# Fitting a nanobody to a STAS domain-containing protein

A loop rich in serine and proline lies beside a helix that mixes greasy and charged side chains. A binder at this site on the target, a STAS domain-containing protein, has to cover nonpolar surface while compensating polar groups for the water they lose.

Target sequence: MSSPATSLLPETLDTSAAGPLRIALLDRIDRGEPVRLDGSEVTRAGLACLQVLASARATAAEQDVDFRLDQPSEALARMIALAGLDAALGLPGDDDRDLAA

Starting nanobody: EVQLVESGGGVVQPGGSLRLSCAASGFTFSYSDMYWYRQAAGIERELIASISFFGGIRYADSVKGRFTISRDNSENTMYLQMNSLRAEDTGLYYCVKENVAPGGEPPGSDVWGQGTLVTVSS

The two are predicted to dock like this:
Amino acid sequence: MSSPATSLLPETLDTSAAGPLRIALLDRIDRGEPVRLDGSEVTRAGLACLQVLASARATAAEQDVDFRLDQPSEALARMIALAGLDAALGLPGDDDRDLAA
Amino acid sequence: EVQLVESGGGVVQPGGSLRLSCAASGFTFSYSDMYWYRQAAGIERELIASISFFGGIRYADSVKGRFTISRDNSENTMYLQMNSLRAEDTGLYYCVKENVAPGGEPPGSDVWGQGTLVTVSS
Repeated sequence: MSSPATSLLPETLDTSAAGPLRIALLDRIDRGEPVRLDGSEVTRAGLACLQVLASARATAAEQDVDFRLDQPSEALARMIALAGLDAALGLPGDDDRDLAA
Repeated sequence: EVQLVESGGGVVQPGGSLRLSCAASGFTFSYSDMYWYRQAAGIERELIASISFFGGIRYADSVKGRFTISRDNSENTMYLQMNSLRAEDTGLYYCVKENVAPGGEPPGSDVWGQGTLVTVSS
């Protein structure tokens, strides 16, 4: 396996998870370690956690650390689109752009 | 140096329960993804449960609903609660830490414990 390890996001990314998530992401970015997240098991995501993810990606970009959110579940992708955060999270919008239709 | 020490294995009857522990040292446990593998005699090792440093959990279909993985970052310990044990659950159970390196180096540098034996027999 030549790809970096991918860390699984928990099923629930509610407001109480936002602080711990922010701390863990920033610590990895500060160490220069790539952030590779698997969103496939997420069933519920709140705005606070989505904003933490977007802010962490911006911070990673400032420090030249790779940041990716892979395989967002349907629930996660829908919440990201509703929040208008597709671009901020580096997601291709073409798969999600017409889901409401 | 990174060390993983499993404990809690033993002999149980079908339908019984065991709780395995993995005591970790030599690294920042709270920032690491952790895994349980098992190996029956003469068979390749099988990934049975994973827990990410964010708390994301995944199980193999063979154990889903019967096993529960957890971690206690304040004690640097991972656990596997095994309920409704079956004969096919017999094997060596390994705690595994995946190494992550800048630039995505291969995972062949993972650290394995010595294993703890679980025997399910009537």

Every structure and binding outcome here comes from computer modelling of the two proteins together, not from measurement. Numbering is sequential along each chain, and residues are the binder's unless marked as the target's. CDR1, CDR2 and CDR3 are the nanobody's variable loops.

## 1. Positions 31 and 58

What happens with phenylalanine in place of Tyr31 (CDR1) and asparagine in place of Arg58 (CDR2)? Tyr31 rests against target Asp27 and Arg31, its backbone hydrogen-bonding to target Arg28. Arg58 lies on target Leu8, forms salt bridges with target Asp38 and Glu41, and hydrogen-bonds to target Ser40.

Prediction: The pair is computed to be unfavorable, and no reliable pose emerges. Short, neutral asparagine probably cannot replace the salt bridges, though neither swap is tested alone.

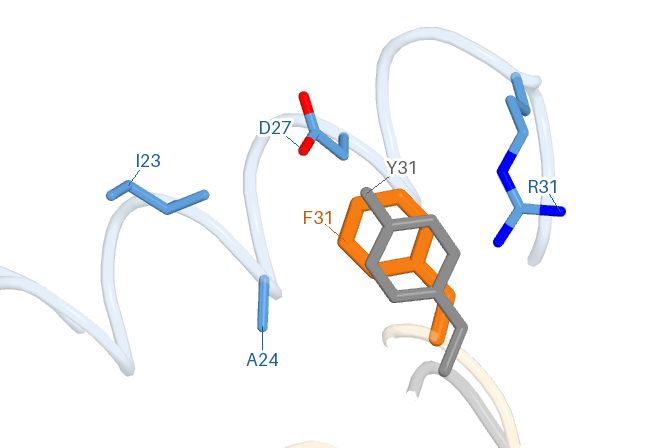
Phenylalanine (orange) in place of Tyr31 (gray), with target Ile23, Ala24, Asp27 and Arg31 (blue). Dashes in these pictures mark polar contacts in a single prediction; the discussion ignores those that don't recur across predictions.

## 2. Position 107

Pro107 in CDR3 grazes target Met1. What does phenylalanine in its place do?

Prediction: Modelled binding is about the same. The ring finds no lasting partner.

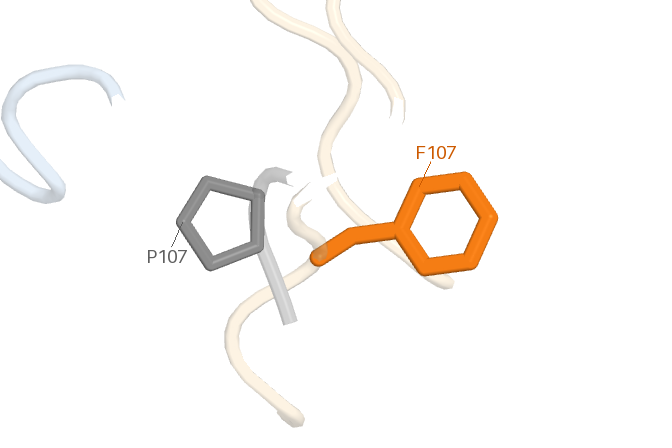
Phenylalanine in place of Pro107, with the old binder overlaid on the new pose and no target residue nearby.

## 3. Position 101

How does methionine fare in place of Ala101, a CDR3 residue that brushes target Pro34?

Prediction: The swap is computed to be neutral. Despite its length, methionine makes no stable contact.

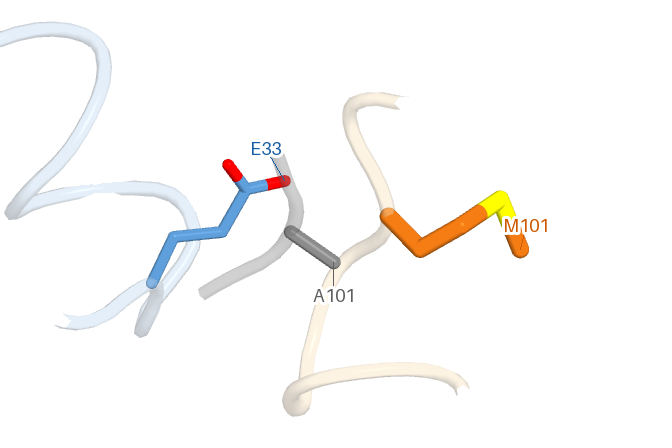
Methionine in place of Ala101, with target Glu33 and the old binder overlaid on the new pose.

## 4. Position 31

What about leucine in place of Tyr31, which leans on target Asp27 and Arg31?

Prediction: The design is about as likely to bind, by the model. Leucine covers the same residues without the backbone bond to target Arg28, suggesting that this packing needs no ring.

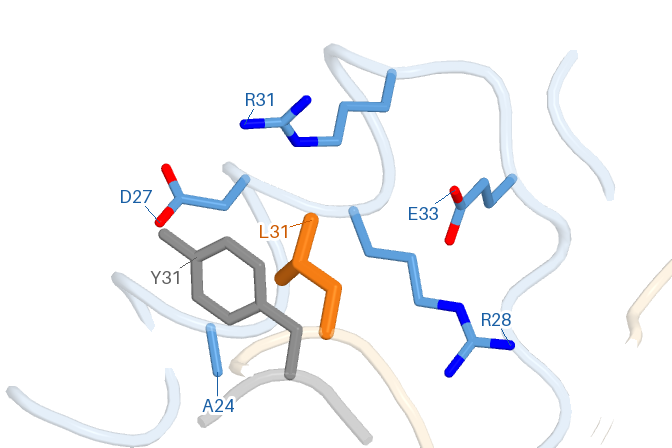
Leucine in place of Tyr31, with target Ala24, Asp27, Arg28, Arg31 and Glu33.

## 5. Positions 52 and 100

What follows from isoleucine in place of Ser52 (CDR2) and arginine in place of Val100 (CDR3)? Ser52 sits against target Ser7 and Leu8, hydrogen-bonding to the latter's backbone. Val100 skims target Ala5 and Glu33.

Prediction: The model finds binding less likely and cannot place the nanobody with confidence. Isoleucine lacks serine's hydroxyl and may crowd the target loop, but either swap could be responsible.

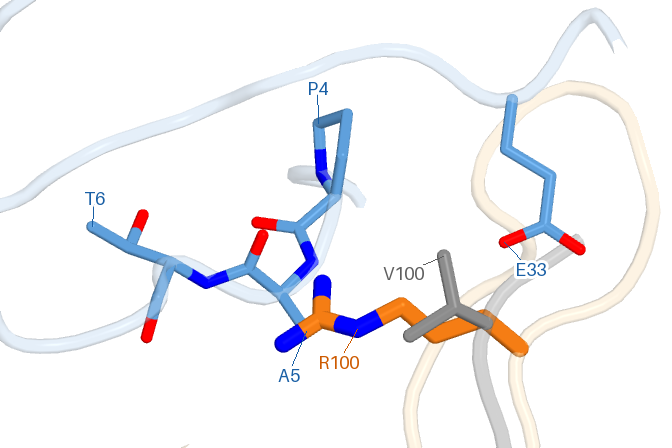
Arginine in place of Val100, overlaid on the earlier pose, with target Pro4, Ala5, Thr6 and Glu33.

## 6. Position 30

Ser30 in CDR1 has no regular target partner. Does glycine in its place matter?

Prediction: Computed binding hardly moves. Glycine makes no lasting contact either.

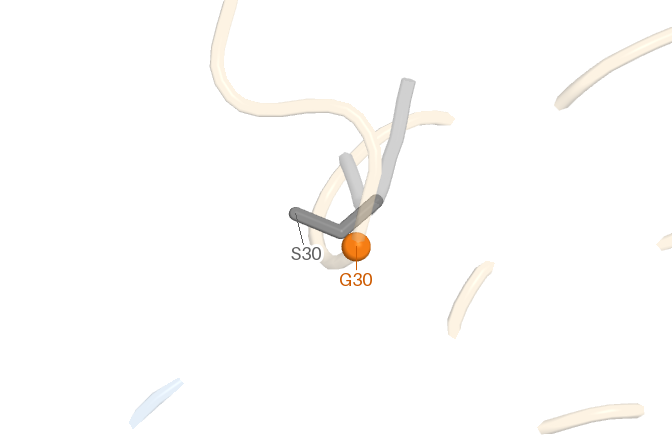
Glycine in place of Ser30, with no target residue nearby.

## 7. Position 101

What does tyrosine do in place of Ala101, at the edge of target Pro34?

Prediction: The model sees little difference. Even this large ring only grazes that proline.

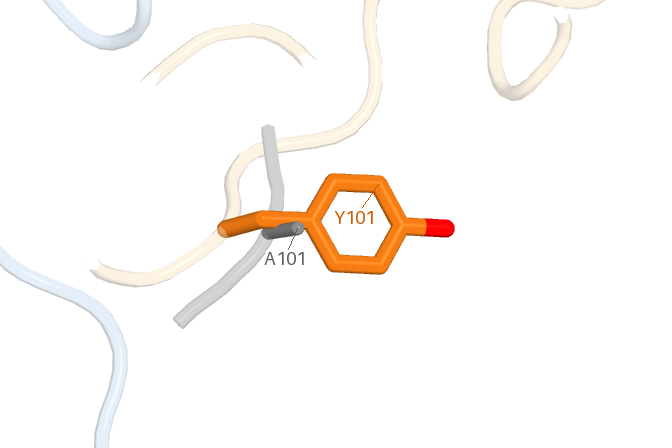
Tyrosine in place of Ala101, with no target residue close enough to draw.

## 8. Positions 52 and 104

How about phenylalanine in place of Ser52 and methionine in place of Gly104 (CDR3)? The serine bonds to target Leu8's backbone, while the glycine has no consistent contact.

Prediction: Together they are computed to be unfavorable, leaving the pose uncertain. As in design 5, bulk at position 52 is a plausible but unisolated cause.

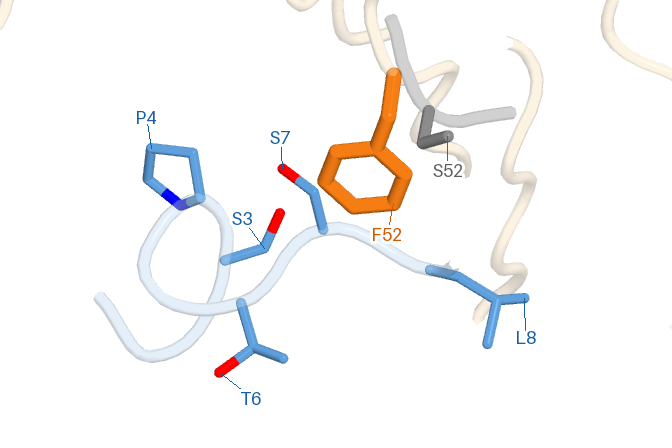
Phenylalanine in place of Ser52, with target Ser3, Pro4, Thr6, Ser7 and Leu8.

## 9. Position 32

The starting nanobody is still the best design so far. What happens with tyrosine in place of Ser32, a CDR1 residue with no stable target contact?

Prediction: This design is far more likely to bind, by the model, and becomes the best design so far. Tyr32 presses against target Glu33 and hydrogen-bonds to it, apparently spanning a gap that serine cannot. The pose also shifts: Tyr35 meets target Ser3 and Pro4, and Tyr37 bonds to target Ser2's backbone.

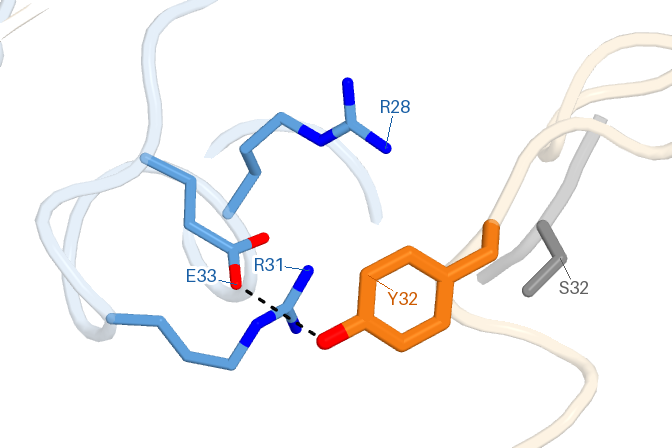
Tyrosine in place of Ser32, with target Arg28, Arg31 and Glu33.

## 10. Positions 31 and 100

What about leucine in place of Tyr31 and arginine in place of Val100? Tyr31 still touches target Asp27, Arg28 and Arg31, and Val100 now rests on target Glu33 and Pro34.

Prediction: The pair is computed to be favorable, and both swaps carry forward. Leu31 retains tyrosine's contacts and adds target Ala24, while Thr28 hydrogen-bonds to target Arg31. Arg100 lies against target Pro34 and bonds to target Ala5's backbone, perhaps offsetting the like charge of nearby target Arg28. Each swap's share is unclear.

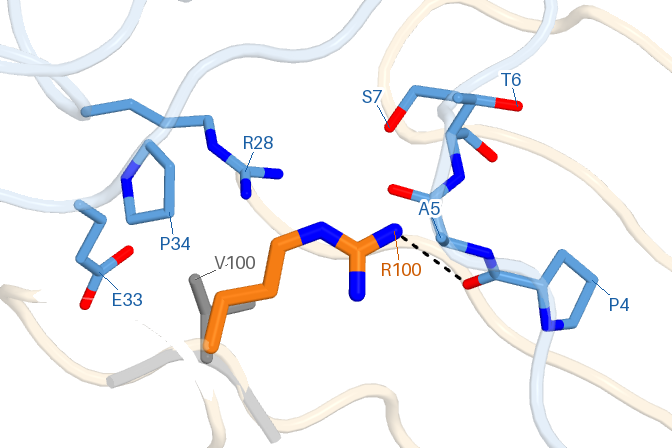
Arginine in place of Val100, with target Pro4, Ala5, Thr6, Ser7, Arg28, Glu33 and Pro34.

## 11. Positions 32 and 100

Tyr32 bonds to target Glu33, and Arg100 to the target backbone. What comes of aspartate in place of Tyr32 and valine in place of Arg100?

Prediction: Binding becomes far less likely in the model. Asp32 puts negative charge beside target Glu33, probably repelling it. Val100 touches target Pro34 but loses the backbone bond, so both swaps may contribute.

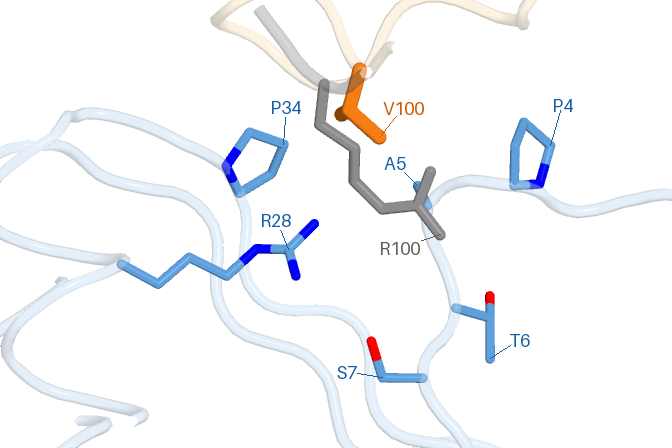
Valine in place of Arg100, with target Pro4, Ala5, Thr6, Ser7, Arg28 and Pro34.

## 12. Position 32

What does serine do in place of Tyr32, the partner of target Glu33?

Prediction: The swap is computed to be strongly unfavorable. Serine holds no contact, and Glu98 loses a salt bridge to target Arg28. Tyrosine's reach seems to support neighboring interactions too.

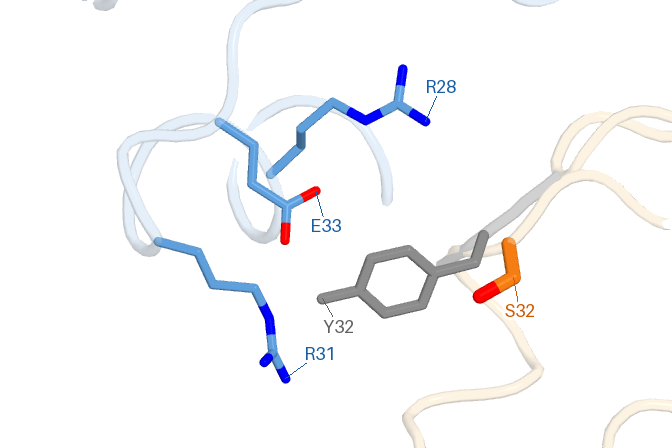
Serine in place of Tyr32, with target Arg28, Arg31 and Glu33.

## 13. Position 100

Arg100 bonds to target Ala5's backbone and sits near target Arg28. How does isoleucine fare in its place?

Prediction: By the model, this design is less likely to bind. Isoleucine settles against target Glu33 and Pro34, but the backbone bond disappears, as does Thr28's bond to target Arg31. Hydrogen bonding appears to be worth more here than relief from charge repulsion.

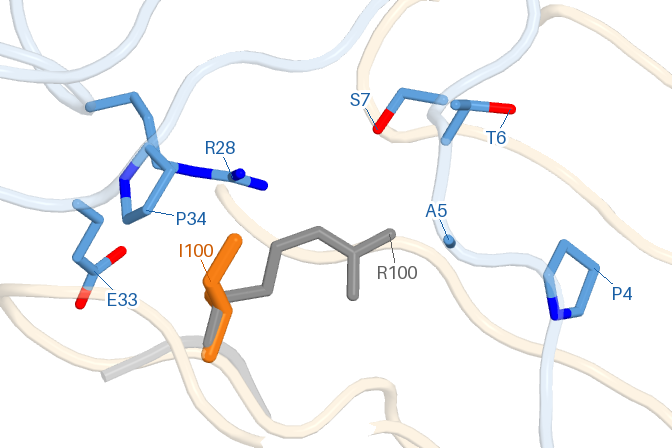
Isoleucine in place of Arg100, with target Pro4, Ala5, Thr6, Ser7, Arg28, Glu33 and Pro34.

## 14. Positions 54 and 100

What happens with aspartate in place of Phe54 (CDR2) and glutamine in place of Arg100? Phe54 now lies among target Pro10, Leu13, Ala17, Pro20 and Leu21, while Arg100 contacts target Ala5 and Pro34.

Prediction: The combination is computed to be highly unfavorable, with no dependable pose. Burying charge in a greasy patch is probably costly, and losing arginine may add to the cost.

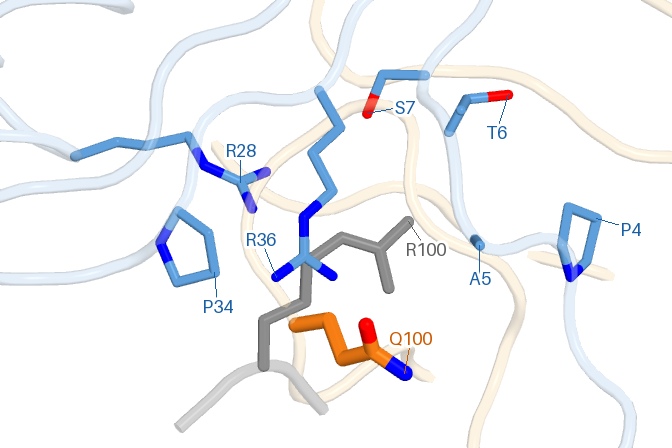
Glutamine in place of Arg100, overlaid on the earlier pose, with target Pro4, Ala5, Thr6, Ser7, Arg28, Pro34 and Arg36.

## 15. Positions 56 and 58

In CDR2, Gly56 skims target Leu8, Leu9 and Pro10, and Arg58 pairs with target Asp38 and Glu41. What about tyrosine in place of each?

Prediction: The model finds binding much less likely and settles on no clear pose. Crowding at position 56, lost salt bridges at 58, or both could explain this.

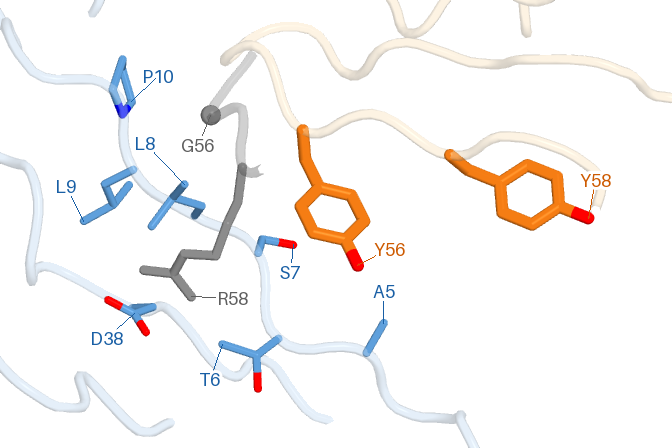
Tyrosines in place of Gly56 and Arg58, with target Ala5 through Pro10 and Asp38.

## 16. Position 54

What does alanine do in place of Phe54, whose ring covers the patch around target Pro10 and Leu21?

Prediction: The swap is computed to be strongly favorable, giving a new best design so far. Ala54 only brushes target Leu8, Leu9, Pro10 and Leu21, but Gly56 gains a backbone-to-backbone hydrogen bond with target Leu8. A small, uncharged side chain may let the two loops fit more closely.

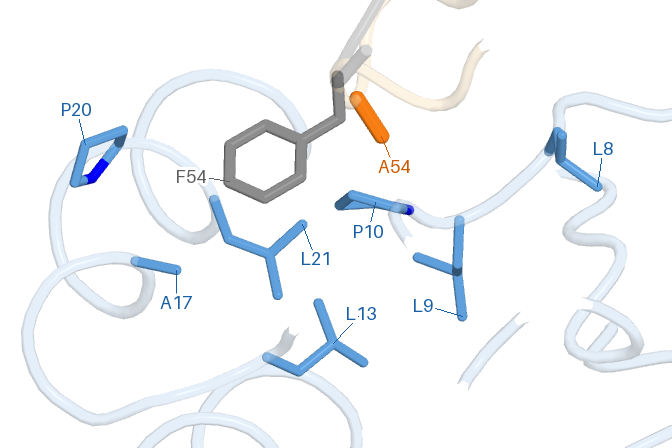
Alanine in place of Phe54, with target Leu8, Leu9, Pro10, Leu13, Ala17, Pro20 and Leu21.

## 17. Position 98

Glu98 in CDR3 forms a salt bridge with target Arg28. What follows from aspartate in its place?

Prediction: This design is far less likely to bind, by the model. The bridge vanishes, along with Tyr32's hold on target Glu33 and Tyr37's bond to target Ser3. Aspartate keeps the charge but, one carbon shorter, probably lacks the reach.

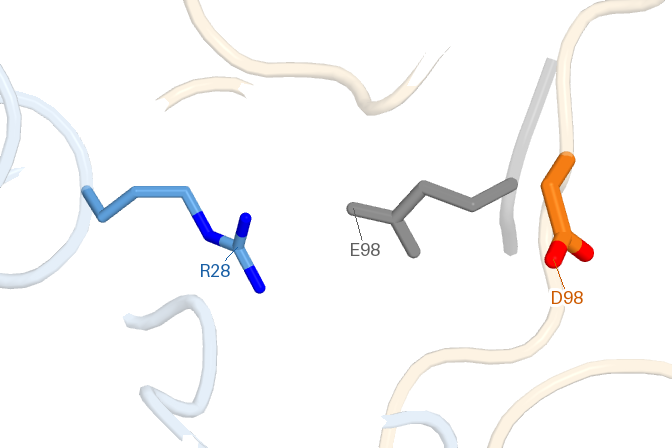
Aspartate in place of Glu98, with target Arg28.

## 18. Positions 31 and 32

How about phenylalanine in place of Leu31 and proline in place of Tyr32? Leu31 touches target Asp27, Arg28 and Arg31, and Tyr32 holds target Glu33.

Prediction: The pair is computed to be unfavorable. Phe31 keeps target Asp27 and Arg31 but loses target Arg28, which Pro32 merely grazes. Losing tyrosine is a likely contributor, given design 12, and Glu98 now sits near the like charge of target Glu33.

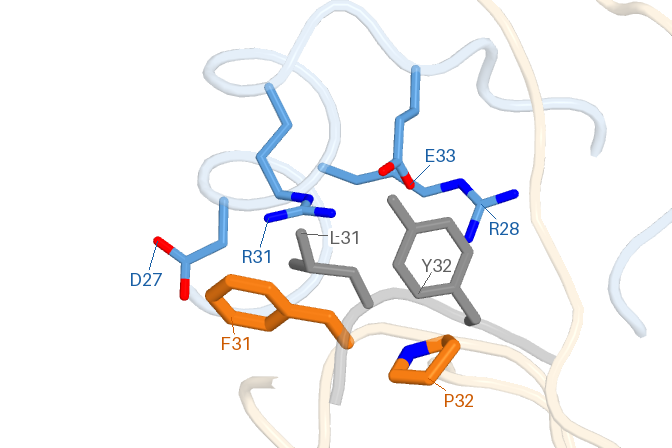
Phenylalanine in place of Leu31 and proline in place of Tyr32, with target Asp27, Arg28, Arg31 and Glu33.

## 19. Positions 31 and 35

What comes of isoleucine in place of Leu31 and phenylalanine in place of Tyr35 (CDR1)? Leu31 lies along the target helix, and Tyr35 against target Ser3 and Pro4.

Prediction: Modelled binding is essentially unchanged, and neither swap is kept. Both preserve the old contacts, suggesting that leucine's exact branching and Tyr35's hydroxyl matter little.

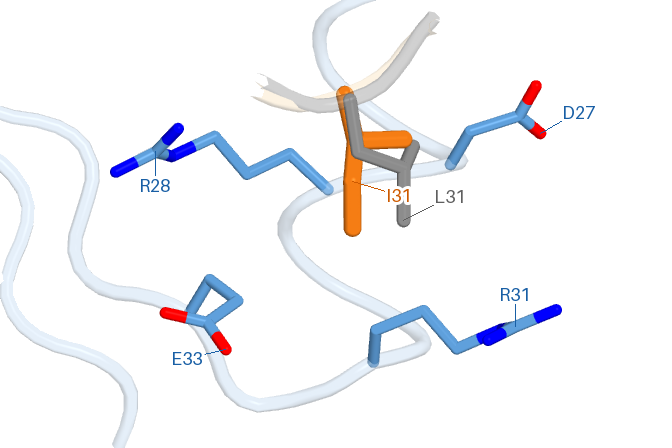
Isoleucine in place of Leu31, with target Asp27, Arg28, Arg31 and Glu33.

## What this target wants

Design 16 is the best overall, predicted to be far more likely to bind than the start. It carries leucine in place of Tyr31, tyrosine in place of Ser32, alanine in place of Phe54 and arginine in place of Val100.

Final sequence: EVQLVESGGGVVQPGGSLRLSCAASGFTFSLYDMYWYRQAAGIERELIASISFAGGIRYADSVKGRFTISRDNSENTMYLQMNSLRAEDTGLYYCVKENRAPGGEPPGSDVWGQGTLVTVSS

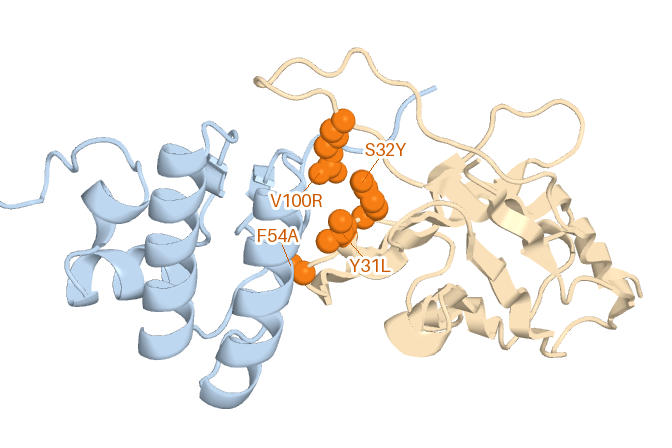
The final complex, with the target pale blue, the binder pale orange and side chains that differ from the start as orange spheres.

The predictions favor long side chains that reach polar partners: Tyr32 for target Glu33, Glu98 for target Arg28, and Arg100 for the target backbone from Pro4 to Thr6. At position 54 they favor a small, uncharged residue, even over a ring that covers more surface.

They also support keeping Ser52 and Gly56 against target Leu8's backbone, and Arg58 beside target Asp38 and Glu41, though that evidence comes from paired swaps. Leucine or isoleucine suits position 31, and an aromatic ring suits 35. Asp33 and Phe53 contact the target but are untested, while the swaps at 30, 101 and 107 change little.

The predictions argue against shortening residue 32 or 98 and against a purely greasy residue at 100. Less certainly, they disfavor bulk at 52 or 56, negative charge at 32 or 54, and loss of the positive charge at 58.